User: The target is a bacterial carrier domain-containing protein, with this sequence: MTTNDWTRAQLVECVLESVRQLLAVGADFNPQSDLVAAGLDSLAVTQLMLAIEERTGIWVDESRLTPDNLRSAETLAACVYEQLADG

The starting binder is an antibody Fv: VH: EVQLLESGGGLVQPGGSLRLSCAASGFSFRRFDMAWVRQAPGKGLEWVSRITKDGDSTHYADSVKGRFTISRDNSKNTLYLQMNSLRAEDTAVYYCAGGGIFFLTDGGLEPLNDFLHWGQGTLVTVSS VL: DIQMTQSPSSLSASVGDRVTITCRASQSISDRLAWYQQKPGKAPKLLIYKASNLLTGVPSRFSGSGSGTEFSLTISGLQPDDFATYYCQQGYSEPWTFGQGTKVEIK

Where is the site?

Reply: It spans helices and loops, with hydrophobic Leu43, Val45, Met49 and Trp59 alongside acidic Glu53 and Glu62. Target residues have no prefix; H: and L: mark the binder's heavy and light chains, each numbered sequentially. Every structure and effect here is computed, with no lab measurement behind it.

User: Each trial modifies the best design so far, the parent. Does H:Gly100→Glu with H:Gly108→Phe and L:Thr56→Tyr gain or lose affinity?

Reply: It loses a great deal of predicted affinity. The original residues only graze the target, and the variant has no reliable placement. CDR-H3 may need its glycines' flexibility, but no substitution is isolated.

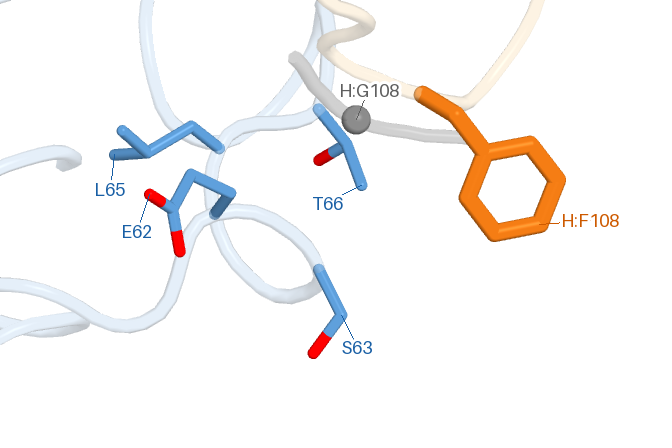
H:Gly108→Phe near Glu62, Ser63, Leu65 and Thr66, with old side chains gray, new ones orange and target residues blue. Throughout, dashed lines are the polar contacts of just the one model drawn; only those that persist from model to model count as bonds in the text.

User: Does binding rise after H:Arg31→Asn, H:Gly100→Tyr and H:Leu109→Val?

Reply: No, predicted binding falls. In CDR-H1, neutral H:Asn31 keeps Trp59 but loses the salt bridge to Glu53. In CDR-H3, H:Val109 loses Val45, Met49 and the backbone hydrogen bond to Glu62, while H:Tyr100 still only brushes Thr46.

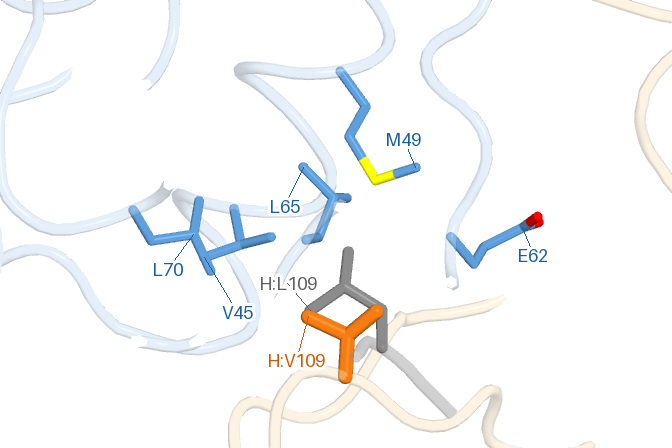
H:Leu109→Val near Val45, Met49, Glu62 and Leu65.

User: Which way does H:Phe102→Tyr shift affinity?

Reply: Upward; affinity likely rises. This CDR-H3 residue keeps its backbone hydrogen bond to Thr46 and its packing against Trp59 and Glu62. It also gains a hydrogen bond to Glu62, plausibly because the new hydroxyl suits a carboxylate. This variant becomes the parent.

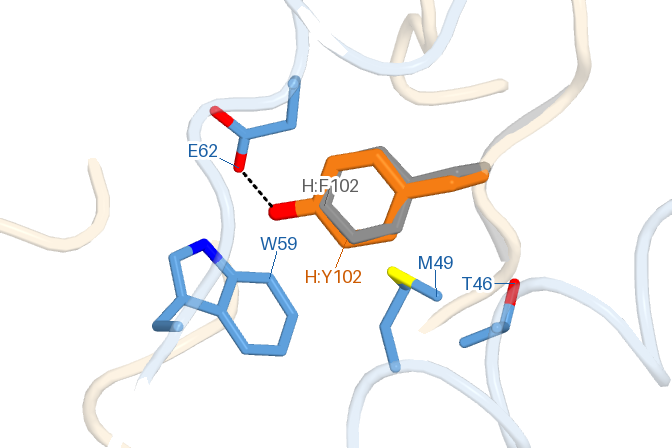
H:Phe102→Tyr with Thr46, Met49, Trp59 and Glu62.

User: Would H:Ser28→Gly with H:Leu104→Phe be preferred over the parent?

Reply: Yes, it is predicted to bind better, and both substitutions carry forward. Position H:104 trades Thr66 and Pro67 for Asp41 and Val45, keeping Leu70, while H:Gly28 hardly meets the target. The broader ring may fit this patch better, though its share cannot be separated.

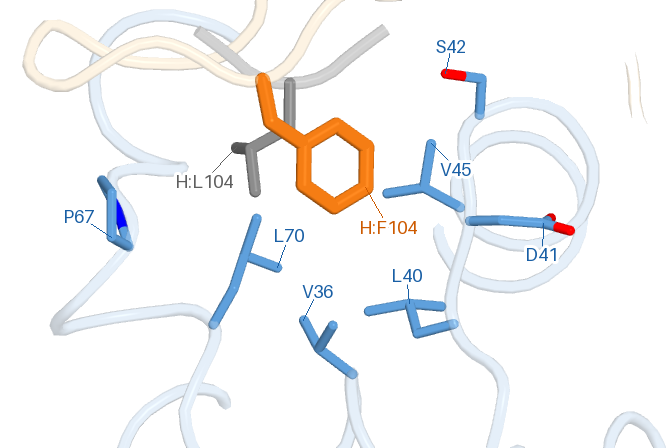
H:Leu104→Phe among Asp41, Val45, Pro67 and Leu70.

User: What's the likely effect of H:Leu109→Val alone?

Reply: Likely a loss in binding. Valine keeps Glu62, Leu65 and the backbone hydrogen bond, but exchanges Val45 for Met49. Neighbouring H:Tyr102 also leaves Val45. The shorter, beta-branched side chain probably fills this hydrophobic space less well.

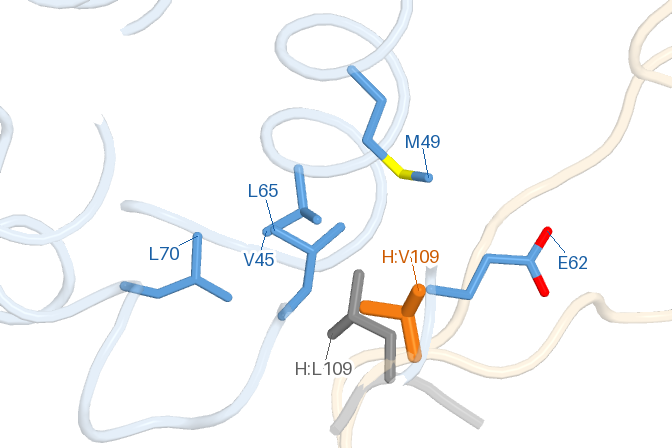
H:Leu109→Val beside Val45, Met49, Glu62 and Leu65.

User: Would H:Ile101→Leu, H:Leu109→Val and H:Asp114→Val bind better or worse than the parent?

Reply: Much worse, in the prediction. H:Leu101 settles more closely against Ser42 and Leu43, but H:Val109 loses Val45 and the backbone bond to Glu62. Position H:114 has no steady target contact either way, so any effect there is probably indirect.

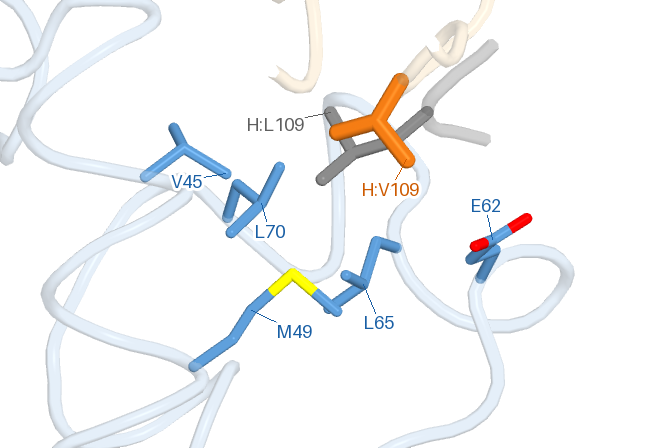
H:Leu109→Val with Val45, Glu62, Leu65 and Leu70.

User: Does H:Phe27→Leu with H:Leu109→Val gain or lose affinity?

Reply: It loses predicted affinity heavily. Position H:27, in CDR-H1, goes from skimming Leu50 to contacting Glu54. H:Val109 gives up Val45 and the backbone bond, which may explain the steeper fall than with valine alone.

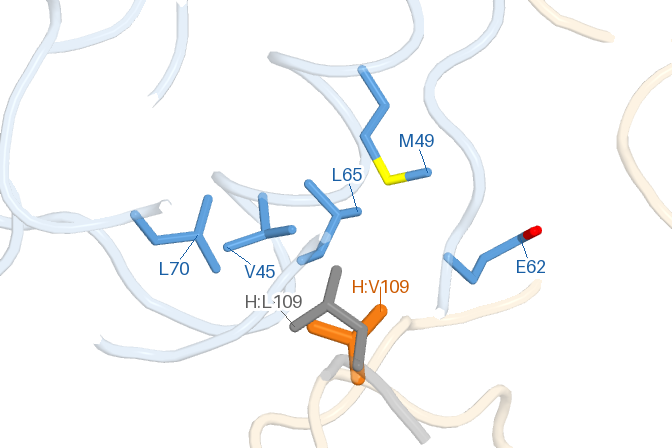
H:Leu109→Val near Val45, Met49, Glu62 and Leu65.

User: Does binding rise after H:Gly26→Arg?

Reply: No, predicted binding stays about flat. The glycine only grazes Gln47, and the arginine finds no lasting partner. The parent stays.

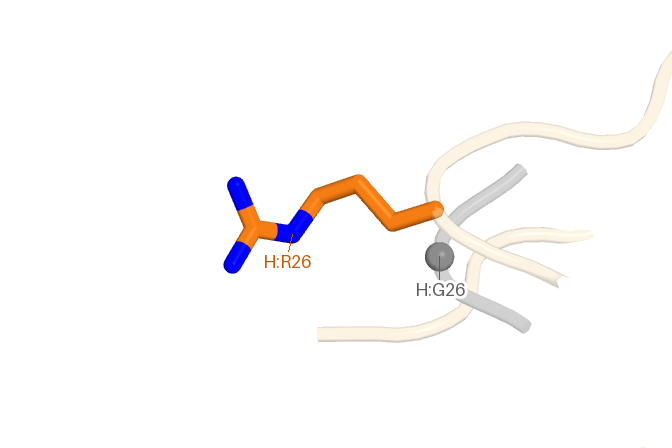
H:Gly26→Arg, with no target residue close enough to draw.

User: Which way does H:Phe32→Asn shift affinity?

Reply: Downward; affinity likely drops sharply. The CDR-H1 phenylalanine rests against Thr46, whereas the variant has no dependable binding position. A small polar amide probably cannot replace the ring's packing or its support of nearby loops.

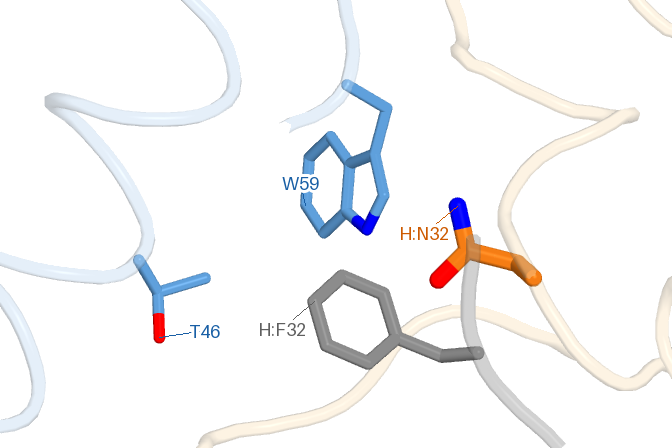
H:Phe32→Asn beside Thr46 and Trp59.

User: Would H:Gly107→Asp, H:Leu109→Val and H:Pro111→Leu be preferred?

Reply: No, the parent is predicted to bind far better. H:Gly107 lies at the fringe by Ser63 and Thr66, and H:Pro111 makes no steady contact. The variant's placement is uncertain; losing proline's rigidity may compound the valine penalty.

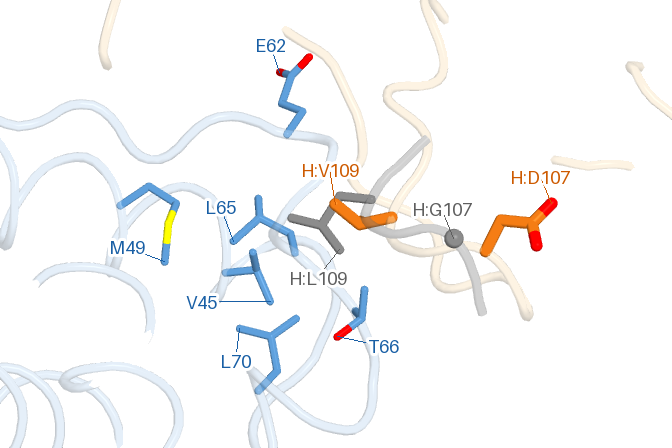
H:Leu109→Val and H:Gly107→Asp near Val45, Glu62, Leu65 and Thr66.

User: What's the likely effect of H:Leu109→Trp?

Reply: Likely a large loss in binding. Tryptophan adds Ser42, Leu70 and a hydrogen bond to Leu65's backbone, but the backbone bond to Glu62 disappears. H:Tyr102 leaves Val45 and H:Phe104 leaves Asp41, suggesting that the bulky ring displaces the loop.

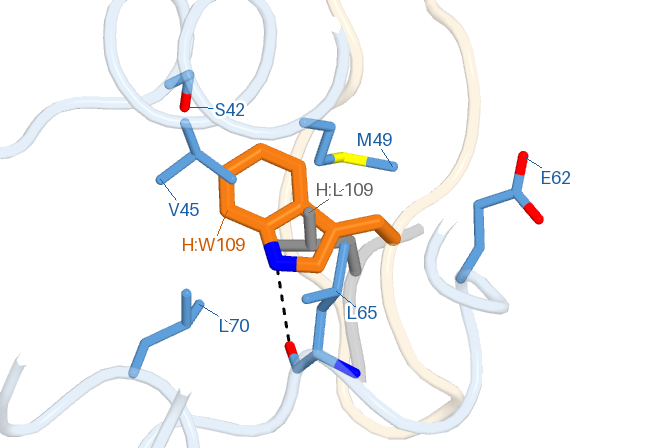
H:Leu109→Trp among Ser42, Val45, Glu62, Leu65 and Leu70.

User: Would H:Gly26→His, H:Thr105→Leu and L:Leu55→Tyr bind better or worse?

Reply: Far worse, by prediction, with no trustworthy arrangement of the complex. Both heavy-chain positions are peripheral in the parent, while L:Leu55 in CDR-L2 nestles against Leu43. Tyrosine might crowd that contact, but the cause is unresolved.

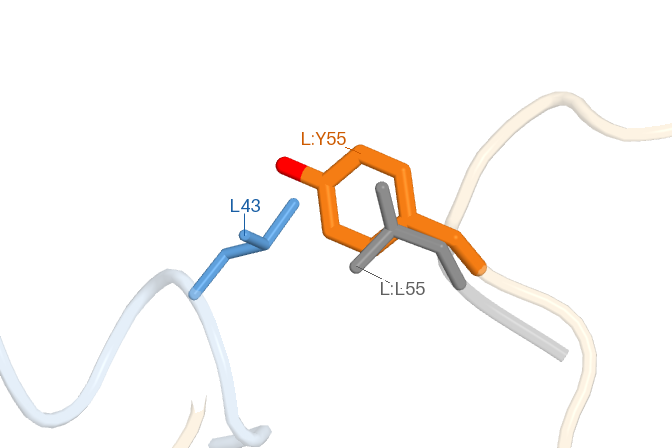
L:Leu55→Tyr beside Leu43, with the variant laid onto the parent's pose.

User: Does H:Ile101→Leu with H:Asp106→Glu and H:Gly107→Asp gain or lose affinity?

Reply: It gains predicted affinity and becomes the parent. H:Leu101 packs against Ser42, which isoleucine only brushed. The acidic residues remain marginal, H:Glu106 near Thr66 and Pro67 and H:Asp107 near Ser63 and Thr66. These contacts do little to explain the gain. H:Leu101 and H:Asp107 each appeared in a losing combination, so context matters.

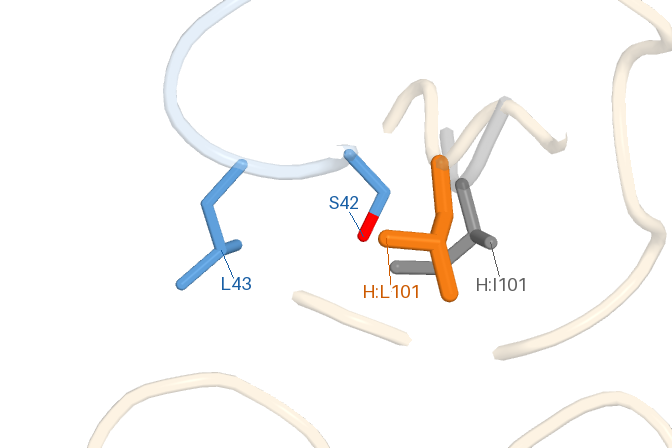
H:Ile101→Leu beside Ser42 and Leu43.

User: Does binding rise after H:Lys53→Ser and H:Leu109→Val?

Reply: No, predicted binding falls steeply, and the variant cannot be placed with confidence. Valine shortens a residue that touches Val45, Met49, Glu62 and Leu65. H:Lys53, in CDR-H2, bridged to Glu62 in the starting design but has no steady contact in this parent, so its role is unclear.

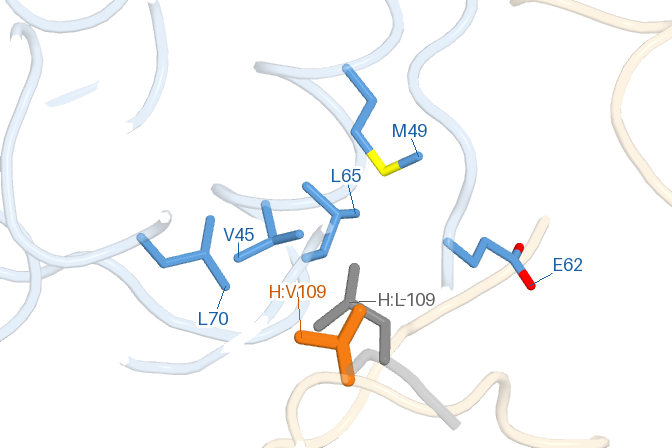
H:Leu109→Val among Val45, Met49, Glu62 and Leu65.

User: Which way do H:Thr105→Ser and H:Leu109→Val shift affinity?

Reply: Downward; affinity likely drops. H:Ser105 stays peripheral, near Pro67. H:Val109 loses Val45, Met49 and the backbone bond to Glu62, while H:Gly100 loses its backbone bond to Thr46, suggesting a wider shift of the loop.

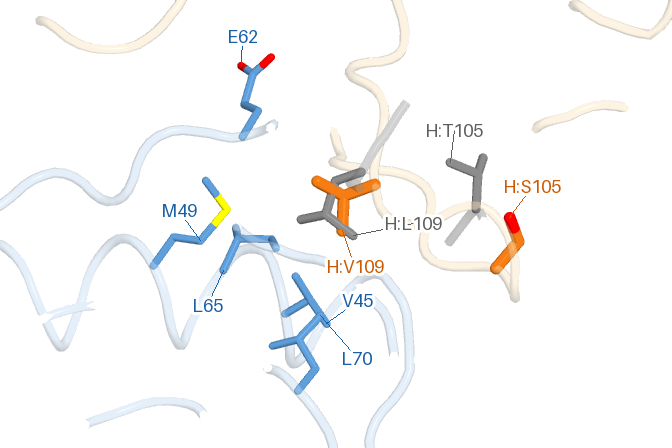
H:Leu109→Val and H:Thr105→Ser, with Val45, Met49, Glu62 and Leu65.

User: Would H:Phe27→Leu, H:Lys53→Ser and H:Leu109→Val be preferred?

Reply: No, the parent is expected to bind better. H:Leu27 reaches Glu54, and H:Ser53 has no steady partner. H:Val109 keeps the backbone bond yet loses Val45 and Met49, so that bond alone seems insufficient. The contacts leave unclear why this fall is milder than without H:Leu27.

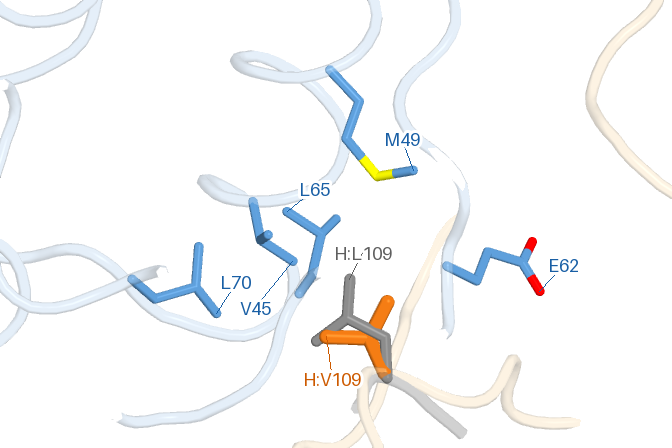
H:Leu109→Val with Val45, Met49, Glu62 and Leu65.

User: What's the likely effect of H:Arg31→Ile with L:Thr56→Leu?

Reply: Likely a large loss in binding, with no convincing placement. In the parent, H:Arg31 forms a salt bridge with Glu53 and lies against Trp59, while L:Thr56 hydrogen-bonds to Asp41. Hydrocarbon side chains cannot make those polar bonds, so either substitution could be responsible.

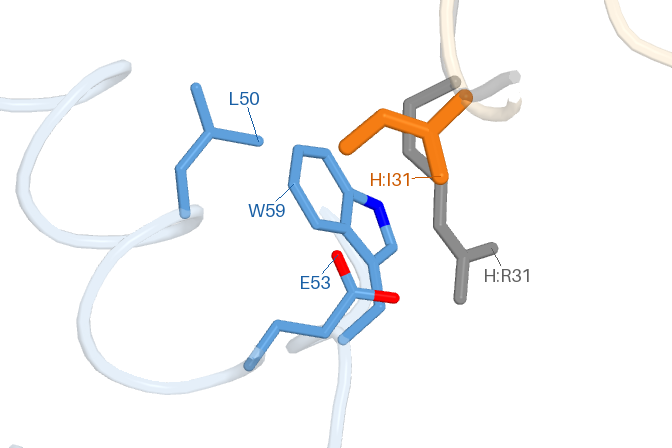
H:Arg31→Ile near Leu50, Glu53 and Trp59, with the variant laid onto the parent's pose.

User: Would H:Thr52→Ser bind better or worse?

Reply: Neither; predicted binding is about the same. This CDR-H2 position makes no steady target contact before or after losing its methyl group. The parent stays.

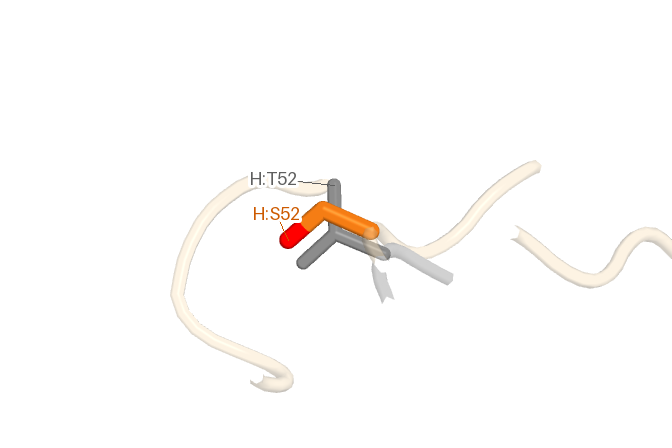
H:Thr52→Ser, with no target residue close enough to draw.

User: Which design is best overall?

Reply: The current parent, which has a confidently modelled interface and is predicted to bind far better than the start. It carries H:Ser28→Gly, H:Ile101→Leu, H:Phe102→Tyr, H:Leu104→Phe, H:Asp106→Glu and H:Gly107→Asp.

Its sequence is: VH: EVQLLESGGGLVQPGGSLRLSCAASGFGFRRFDMAWVRQAPGKGLEWVSRITKDGDSTHYADSVKGRFTISRDNSKNTLYLQMNSLRAEDTAVYYCAGGGLYFFTEDGLEPLNDFLHWGQGTLVTVSS VL: DIQMTQSPSSLSASVGDRVTITCRASQSISDRLAWYQQKPGKAPKLLIYKASNLLTGVPSRFSGSGSGTEFSLTISGLQPDDFATYYCQQGYSEPWTFGQGTKVEIK

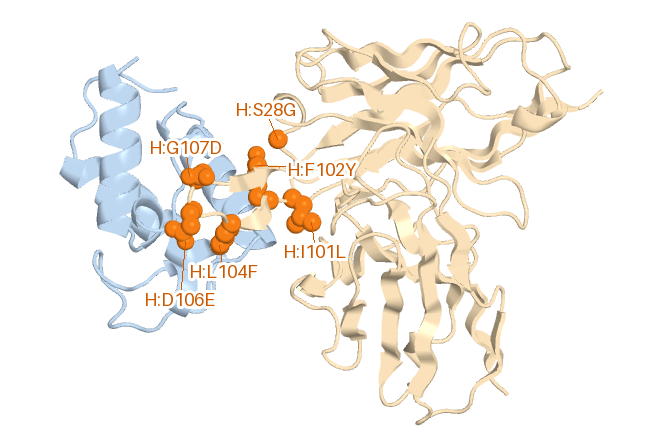
The whole final complex, with the target pale blue, the binder pale orange and side chains that differ from the start as orange spheres.

User: What does this target want from a binder?

Reply: The predictions favor a CDR-H3 that covers the surface around Val45 and Met49 while hydrogen-bonding to Glu62. Single substitutions give the clearest support: tyrosine at H:102 for packing and a hydroxyl, leucine at H:109 for its fit, and phenylalanine at H:32 against Thr46.

Less directly, they favor an aromatic H:104 by Asp41 and Val45, leucine at H:101 by Ser42, and leucines at H:116 and L:55 against Leu43. Polar partners complete the interface: arginines at H:30 and H:31 for Glu53, L:Tyr49 for Ser42, and L:Thr56 for Asp41.

They disfavor shrinking H:109 to valine or enlarging it to tryptophan, replacing the H:32 ring with asparagine, and combinations that remove H:Arg31. Extra contacts appear to be a poor trade when they disturb the loop's existing fit.